Side-chain changes in a minibinder against a Cytophagia peptidase M23 domain-containing protein

The target, a peptidase M23 domain-containing protein from Cytophagia (possibly one domain of it): MRSLILLVFLSSTLFGQTSDFDMQIYVEEDDEVVKIMGNNEEYFPISLSLEVQIKGAKLAENLEEYYVLKPNSKGTILATIVKPKNANWSYKFGYNYSMGDALAEHDENYAYQLPFPAGKSYRLSQGYNGSTTHRGINALDFTMPEGASITAARAGTVVRIKEDSNRGCPSAECMHDGNYVSILHEDGTMADYVHLQKNGVIVELGEKVTVGQPIALNGATGWASGAHLHFVVYTTGNQAQKTLPVKFEIALNKVEYLKEGQTYNSFR

The starting design, an 81-residue minibinder: MSKYRRVILELEVPENADPPTPVRGGWDLIANGDLLLNIIAVDGVAIVDIAEDVTPEDRRDIEESIEQFVERFRERARELA

This is the structural model for those sequences.
């Protein structure tokens, strides 16, 4: 089923763009070339795929499959178009963008630390590709009380925070009410720590965290039937979040995927 | 400096997988250094800025570009569903 609804607004505002990210895609032009440029003022990387169609001009070089705008960057050159000397020319370009690093090289052997303090034990109530809310995704639910300390499972940089919600319910209508912290890892993967209590984030945007560092307090915000931690590691694939199964050190020299229904003690 | 008319498009997309992934994209048309069309879309909502007082040829290119964008956006939405 397809429909197009045209809504016309009278506007006096001169403005050239705004995505849902703090990002700008624009052109810079001189007598010889046009450069398609990107700015990313978010703390997380942004990945783009680019399409260019040209009449009367030419690309200086072939397009890459993906372009990555590094966090807090301006003036990234995406493509260069060489103008004709004495002829008309036009071009159009389109792009798709997503949060994350599409060129991330996930280390499948990295050993994550359990995301709660040493000496604590919690049950994994839903594992990877679970039958309810984890169908088709690689995410973990740990049953943890409200206010329980959450620790960084891997070192990185805090790139997103939401902590203002006090609302949760066991239905999808609360899906956007979940508080979270997102951490960017050195290999370009990211992790989300979700369902945090209101005002429960104890780190700041741009903060570098070490593995095992306290980062937040657990809660039951968002789509949750009770207090638990939802933990997911992901990167960007074909312009979408691609969740990754990761291994945890669960005892000295014992690194494995966690199994649903088991209780794990954080020994570090 | 060119004048622009802003249009908001609401696009119907297939249901996404659970959890949903928003479709994000943009589209620009430039002729001889003039920006004729700018589109930015998130999920089912696109903001379209259209240059006014353009040639008939440029108007046809604008219309074709909007149609191409809608096709690409819907194709992308299906891939993410």
């Amino acid at each position: 089923m397809r429909s197009l609804i045209l809504l016309v607004f009278l506007s006096s505002t001169l403005f050239g763009q705004t995505s849902d990210f703090d990002m700008q895609i624009y052109v810079e032009e001189d007598d010889e070339v046009v450069k398609i440029m990107g700015n990313n003022e978010e703390y997380f990387p942004i990945s783009l795929s680019l399409e260019v169609q040209i009449k009367g001009a030419k690309l200086a070089e072939n397009l890459e499959e993906y372009y990555v705008l590094k966090p807090n960057s301006k003036g990234t050159i995406l493509a260069t178009i060489v103008k004709p000397k004495n002829a008309n020319w036009s071009y159009k370009f389109g792009y798709n963008y997503s949060m994350g690093d599409a060129l991330a090289e996930h280390d499948e052997n990295y050993a994550y630390q359990l995301p709660f303090p040493a000496g604590k034990s919690y049950r994994l109530s839903q594992g990877y590709n679970g039958s309810t809310t984890h169908r088709g995704i690689n995410a973990l639910d740990f049953t943890m009380p409200e206010g329980a300390s959450i620790t960084a499972a891997r070192a990185g940089t805090v790139v997103r925070i939401k902590e203002d919600s006090n609302r949760g319910c066991p239905s999808a209508e609360c899906m956007h009410d979940g508080n979270y912290v997102s951490i960017l890892h050195e290999d370009g993967t990211m992790a989300d720590y979700v369902h945090l209590q209101k005002n429960g984030v104890i780190v700041e945007l741009g903060e570098k965290v070490t593995v095992g560092q306290p980062i937040a307090l657990n809660g039951a915000t968002g789509w949750a039937s009770g207090a638990h931690l939802h933990f997911v590691v992901y990167t960007t694939g074909n312009q979408a979040q691609k969740t990754l199964p990761v291994k945890f050190e669960i005892a000295l020299n014992k690194v494995e995927y966690l199994k649903e229904g088991q209780t794990y003690n954080s020994f570090r | 400096m060119s004048k622009y008319r802003r249009v908001i498009l609401e696009l119907e997309v297939p249901e996404n997988a659970d959890p949903p992934t928003p479709v994000r994209g943009g589209w620009d048309l430039i002729a001889n250094g003039d920006l004729l069309l700018n589109i930015i879309a998130v999920d089912g909502v696109a903001i379209v800025d259209i240059a006014e007082d353009v040639t008939p040829e440029d108007r046809r290119d604008i219309e074709e570009s909007i149609e191409q964008f809608v096709e690409r956006f819907r194709e992308r939405a299906r891939e993410l569903a």

All structures and binding outcomes described here were predicted by computation, and none was measured in an experiment.

The site centred on an exposed target strand. The binder's second strand paired with it through backbone hydrogen bonds from Arg24, Gly26, Asp28 and Ile30 to target Tyr97, Tyr95, Phe93 and Tyr91, respectively. The binder's helix lay alongside, reaching target Glu51, Lys92 and the loop around Gln239. The binder loop preceding the second strand touched target Trp223 and Ala240. Each candidate carried one change and was compared with its parent, the best design up to that point.

Ile30Tyr, in the binder's second strand, improved predicted binding. Isoleucine had packed against target Tyr91 and Phe93 and made a backbone hydrogen bond with Tyr91. Tyrosine kept these contacts and also reached target Val27, suggesting that a broad ring covered this hydrophobic, largely aromatic patch more fully. The candidate became the parent.

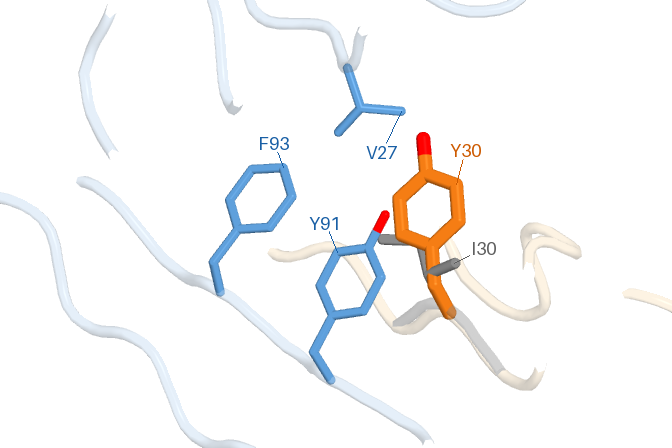
Ile30Tyr is shown with the old side chain in gray, the new one in orange, and target Val27, Tyr91 and Phe93 in blue. Throughout, dashed lines are the polar contacts of just the one model drawn; a bond that most other predictions lack is treated as absent in the text.

Asn32Tyr, in the loop after that strand, gave a far poorer predicted binder. Asparagine had extended the backbone pairing to target Trp89 and also bonded to that residue's backbone through its side chain. With tyrosine, the binder could not be placed reliably on the target. A bulky ring may have been unable to replace the compact amide, and the change was dropped.

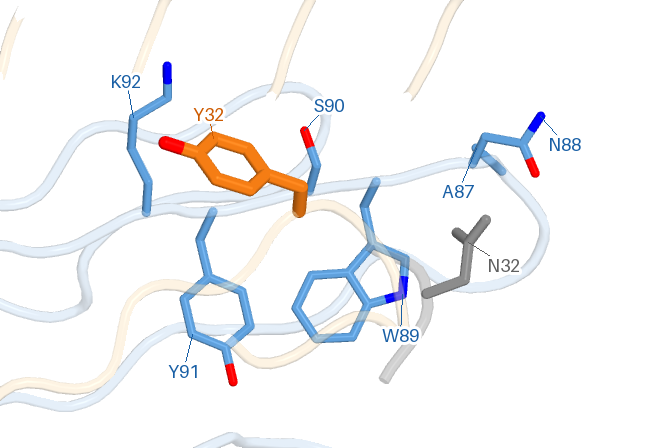
The Asn32Tyr variant is laid onto the earlier design's pose, near target Asn88, Trp89, Ser90 and Tyr91.

With Asp18Asn, predicted binding was essentially unchanged. Both versions of this binder loop residue rested against target Trp223, so the negative charge appeared to matter little to that contact. The parent kept Asp18.

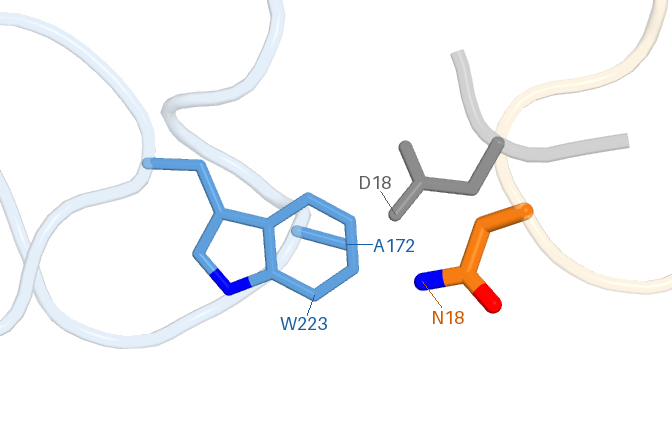
Asp18Asn is shown with target Ala172 and Trp223, the old binder laid onto the new pose.

Leu80Pro, at the end of the binder's helix, was predicted to be harmful. Leucine had touched target Ala240, whereas proline found no consistent partner, and the hydrogen bond from binder Gln68 to target Gln53 was lost. Proline is shorter and lacks the backbone hydrogen that a helix uses for bonding, so it may also have loosened the last turn. Leucine stayed.

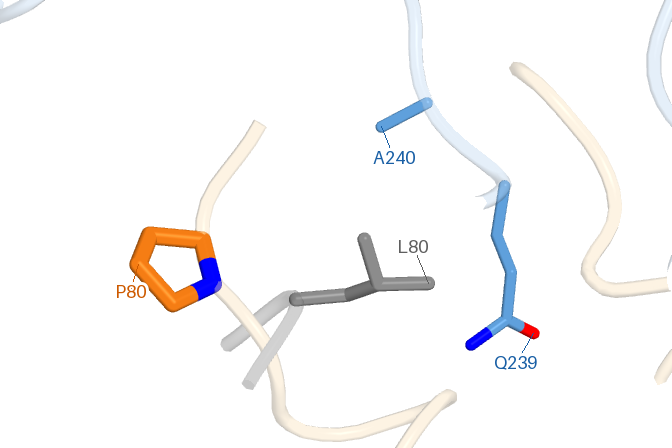
Leu80Pro is shown beside target Gln239 and Ala240.

The modelled interaction got weaker with Arg76Gln, one turn earlier in the helix. Arginine had lain against target Asn96 and Gln239 and donated a hydrogen bond to the Gln239 backbone. Glutamine bonded to target Asn238 and the Gln239 side chain instead, and the binder shifted. Binder Pro19 and Pro20 gained contacts, but binder Asp18 approached the like-charged target Asp141, and binder Arg24 lost its packing against target Asp20 and Tyr97 and its backbone bond to Tyr97. These costs probably outweighed the new bonds, and the parent was retained.

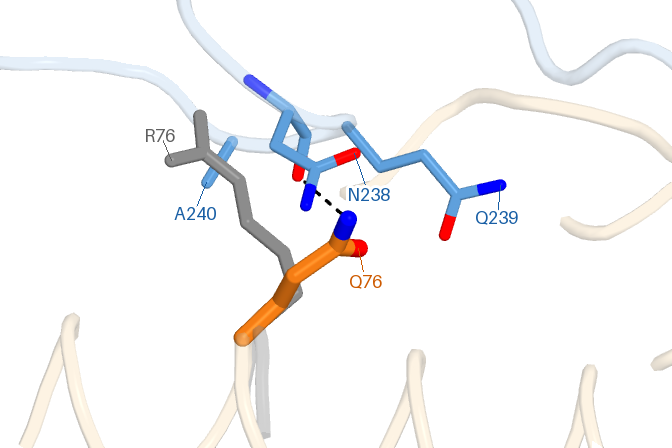
Arg76Gln is shown with target Asn238, Gln239 and Ala240, the old binder laid onto the new pose.

Asn32Val greatly reduced predicted binding and was rejected. As with tyrosine, no dependable model of the complex emerged. Since valine is close to asparagine in size, bulk alone could not explain both results. Loss of the amide's bond to the target Trp89 backbone, or of a loop shape that asparagine adopts readily, was a likelier common cause.

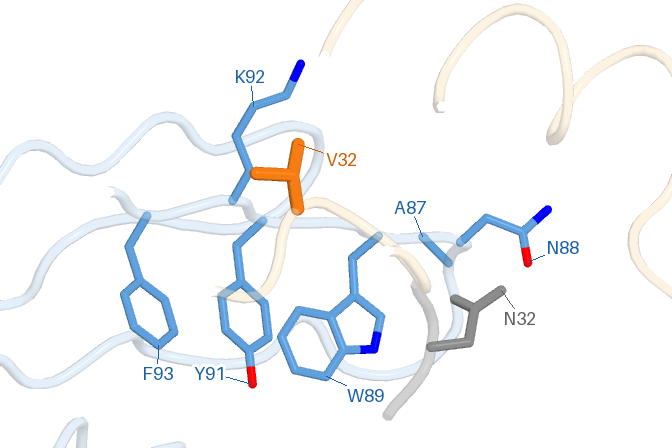
The Asn32Val variant is laid onto the earlier design's pose, near target Asn88, Trp89, Tyr91 and Phe93.

Arg76Ser was expected to hurt binding. Serine still touched target Gln239 and hydrogen-bonded to it, but lacked arginine's contact with target Asn96 and its bond to the Gln239 backbone. The side chain was probably too short to span both parts of the site, so Arg76 remained.

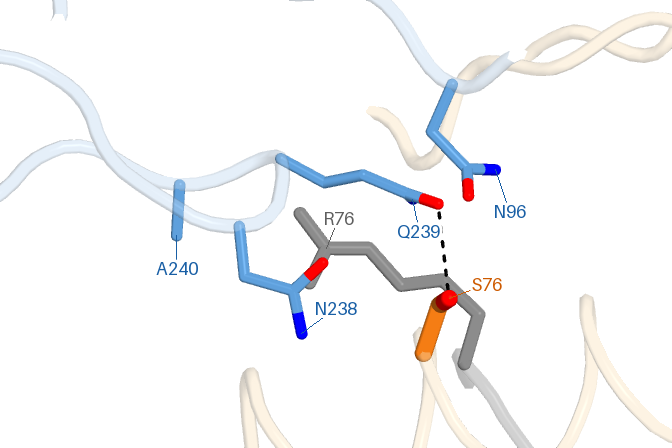
Arg76Ser is shown among target Asn96, Asn238, Gln239 and Ala240.

Thr21Asn, in the loop before the binder's second strand, made the modelled interaction stronger. In the parent, threonine had only grazed target Gln241, whereas asparagine packed against it. Nearby, binder Asp18 gained a contact with target Ile137, and binder Pro20 lost one with target Met175. The slightly longer amide side chain may have fitted this polar target loop better. This candidate, carrying Asn21 and Tyr30, became the parent.

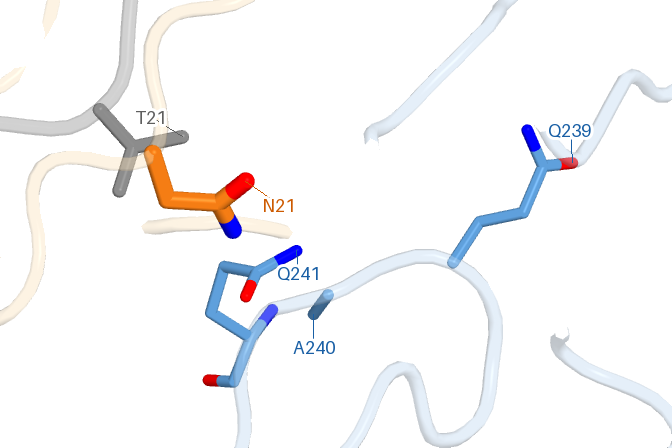
Thr21Asn is shown next to target Gln239, Ala240 and Gln241.

Tyr30Ile, which restored the starting residue, produced a much poorer predicted binder. Isoleucine here touched target Val27, Tyr91 and Phe93, just as tyrosine had, so simply reaching Val27 was not enough. The binder moved, however, and lost the backbone bonds from its residues 24, 30 and 32 to target Tyr97, Tyr91 and Trp89, along with the bond from its Gln68 to target Gln53. This suggested that the ring helped seat the whole strand. Tyr30 was kept.

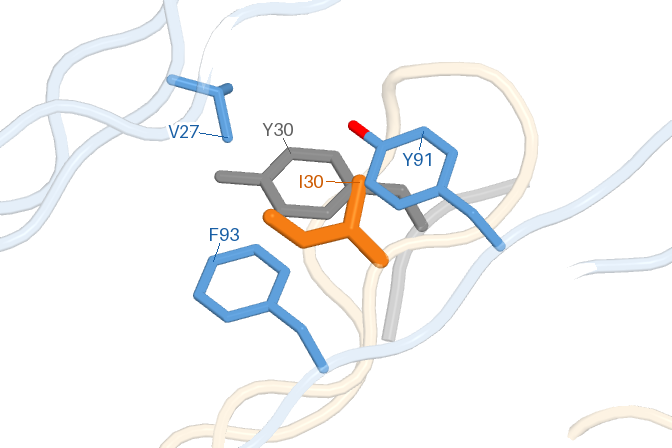
Tyr30Ile is shown against target Val27, Tyr91 and Phe93.

Ser65Trp, in the binder's helix, was predicted to be very harmful. Serine had hydrogen-bonded to target Lys92, while tryptophan lay against Lys92 and target Gln53 without that bond. Binder Gln68 and Arg76 lost their hydrogen bonds to target Gln53 and Gln239, and binder Asp18 left target Ile137. The large ring apparently disturbed a polar network in which the small hydroxyl had fitted, and the change was discarded.

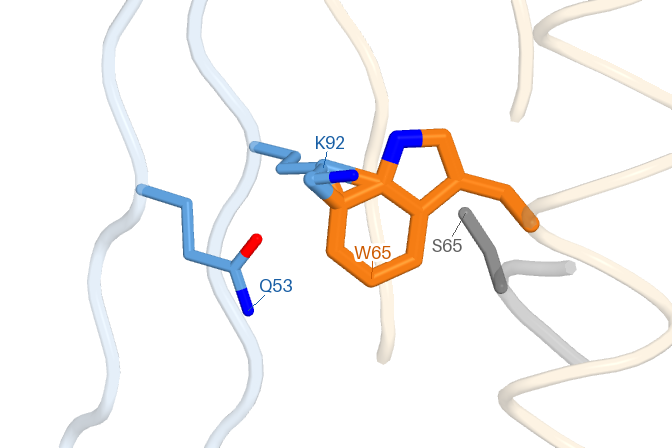
Ser65Trp is shown with target Gln53 and Lys92.

Predicted binding was reduced by Asn21Tyr. Tyrosine kept asparagine's contact with target Gln241, added packing against target Ser98 and Ala240, and bonded to the target Met99 backbone. Elsewhere, binder Pro20 and Arg76 gained contacts, while binder Asp18 and Gln68 lost theirs with target Ile137 and Gln53. These mixed shifts did not clearly explain the result. Asn21 was retained.

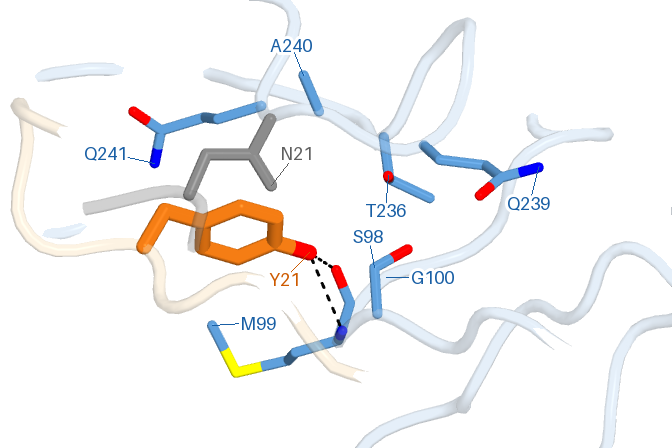
Asn21Tyr is shown with target residues including Ser98, Met99, Ala240 and Gln241.

The modelled interaction got much weaker with Tyr30Thr. Threonine preserved the packing and backbone bond with target Tyr91 and added a hydrogen bond to it, but no longer reached target Val27 or Phe93. Binder Asp18 and Gln68 again lost contacts, although binder Pro20 gained one with target His176. A small polar residue seemed a poor substitute for broad hydrophobic coverage, and the parent stood.

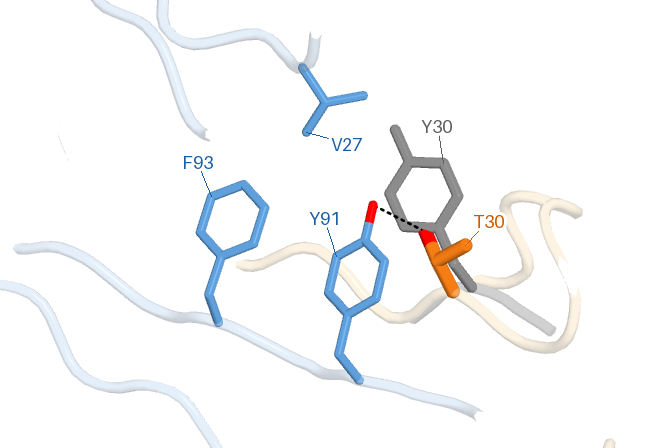
Tyr30Thr is shown beside target Val27, Tyr91 and Phe93.

Leu80Phe was predicted to be harmless, with no clear benefit, and was not carried forward. Phenylalanine kept leucine's contact with target Ala240 and extended to target Gln239. Binder Glu64 gained a salt bridge to target Lys92 and binder Pro19 met target Asp192, but binder Arg76 lost its bond to the Gln239 backbone and binder Asp18 left target Ile137. The gains and losses may have cancelled.

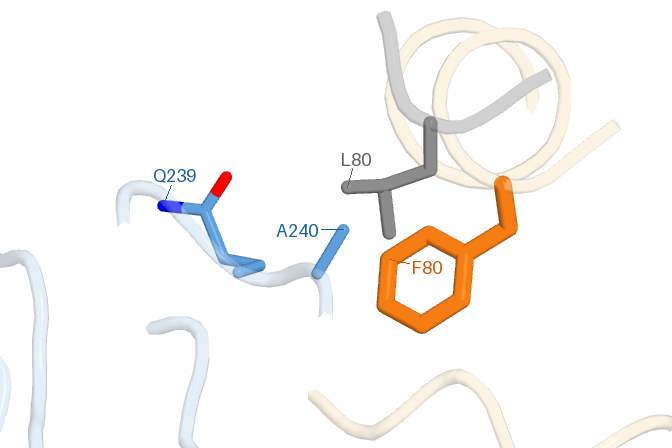
Leu80Phe is shown with target Gln239 and Ala240.

Arg76Leu gave a poorer predicted binder. Leucine packed against target Asn96 and Gln239 as arginine had, but its side chain could not bond to the Gln239 backbone. Binder Trp27 gained a contact with target Gln53, while binder Gln68 and Asp18 lost contacts. Together with the glutamine and serine results, this suggested that arginine's length and charged, hydrogen-bonding tip worked in combination. Arg76 stayed.

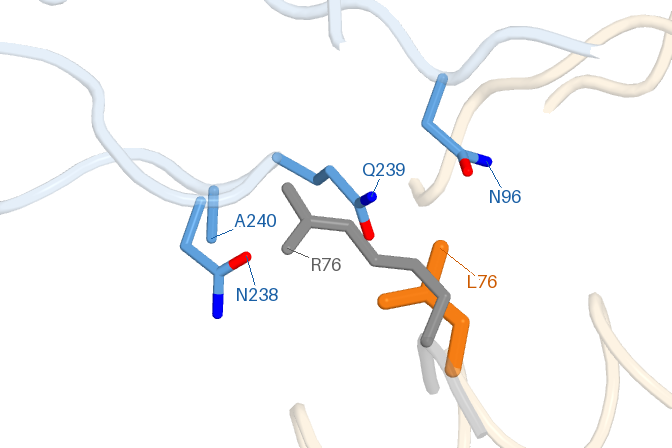
Arg76Leu is shown among target Asn96, Asn238, Gln239 and Ala240.

Pro20Arg, in the loop before the binder's second strand, was expected to help binding. Proline had made only glancing contact with target Gln241, whereas arginine reached target Thr243, and binder Asp18 lost its contact with target Ile137. Arginine formed no salt bridge, so the benefit plausibly came from its reach or from a less constrained loop. The change was adopted.

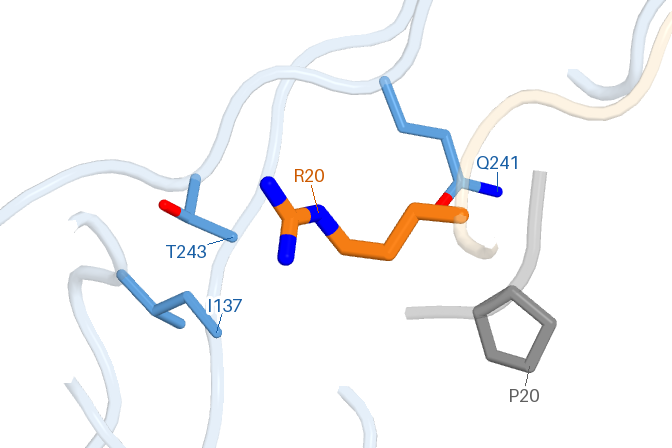
Pro20Arg is shown with target Ile137, Gln241 and Thr243.

The best design overall combined Pro20Arg, Thr21Asn and Ile30Tyr. It was a far better predicted binder than the start, and its interface was modelled with confidence.

The final sequence: MSKYRRVILELEVPENADPRNPVRGGWDLYANGDLLLNIIAVDGVAIVDIAEDVTPEDRRDIEESIEQFVERFRERARELA

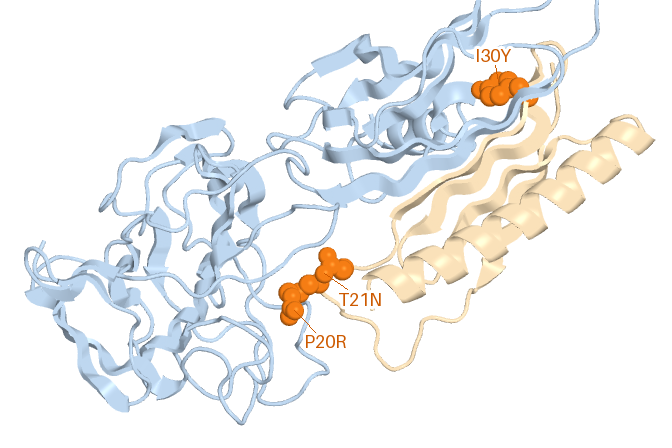
The whole final complex is shown with the target in pale blue, the binder in pale orange, and the side chains that differ from the start as orange spheres.

The predictions favored a binder strand, residues 24 to 30, paired with target Tyr91 to Tyr97. Position 30 did best with aromatic tyrosine over target Val27, Tyr91 and Phe93. The preceding binder loop preferred a long arginine at 20 and a compact asparagine at 21, facing target Thr243 and Gln241. On the binder's helix, the preferences were a small polar serine at 65, arginine at 76, and leucine or phenylalanine at 80. Asparagine was strongly favored at binder position 32, although neither it nor Leu80 was among the final model's contacts. Salt bridges from binder Arg24 and Arg72 to target Asp20 and Glu51, and the packing of binder Trp27, also featured in the interface, but those positions were not varied. The predictions argued against isoleucine or threonine at binder position 30, tyrosine or valine at 32, large rings at 21 or 65, shorter uncharged residues at 76, and proline at 80.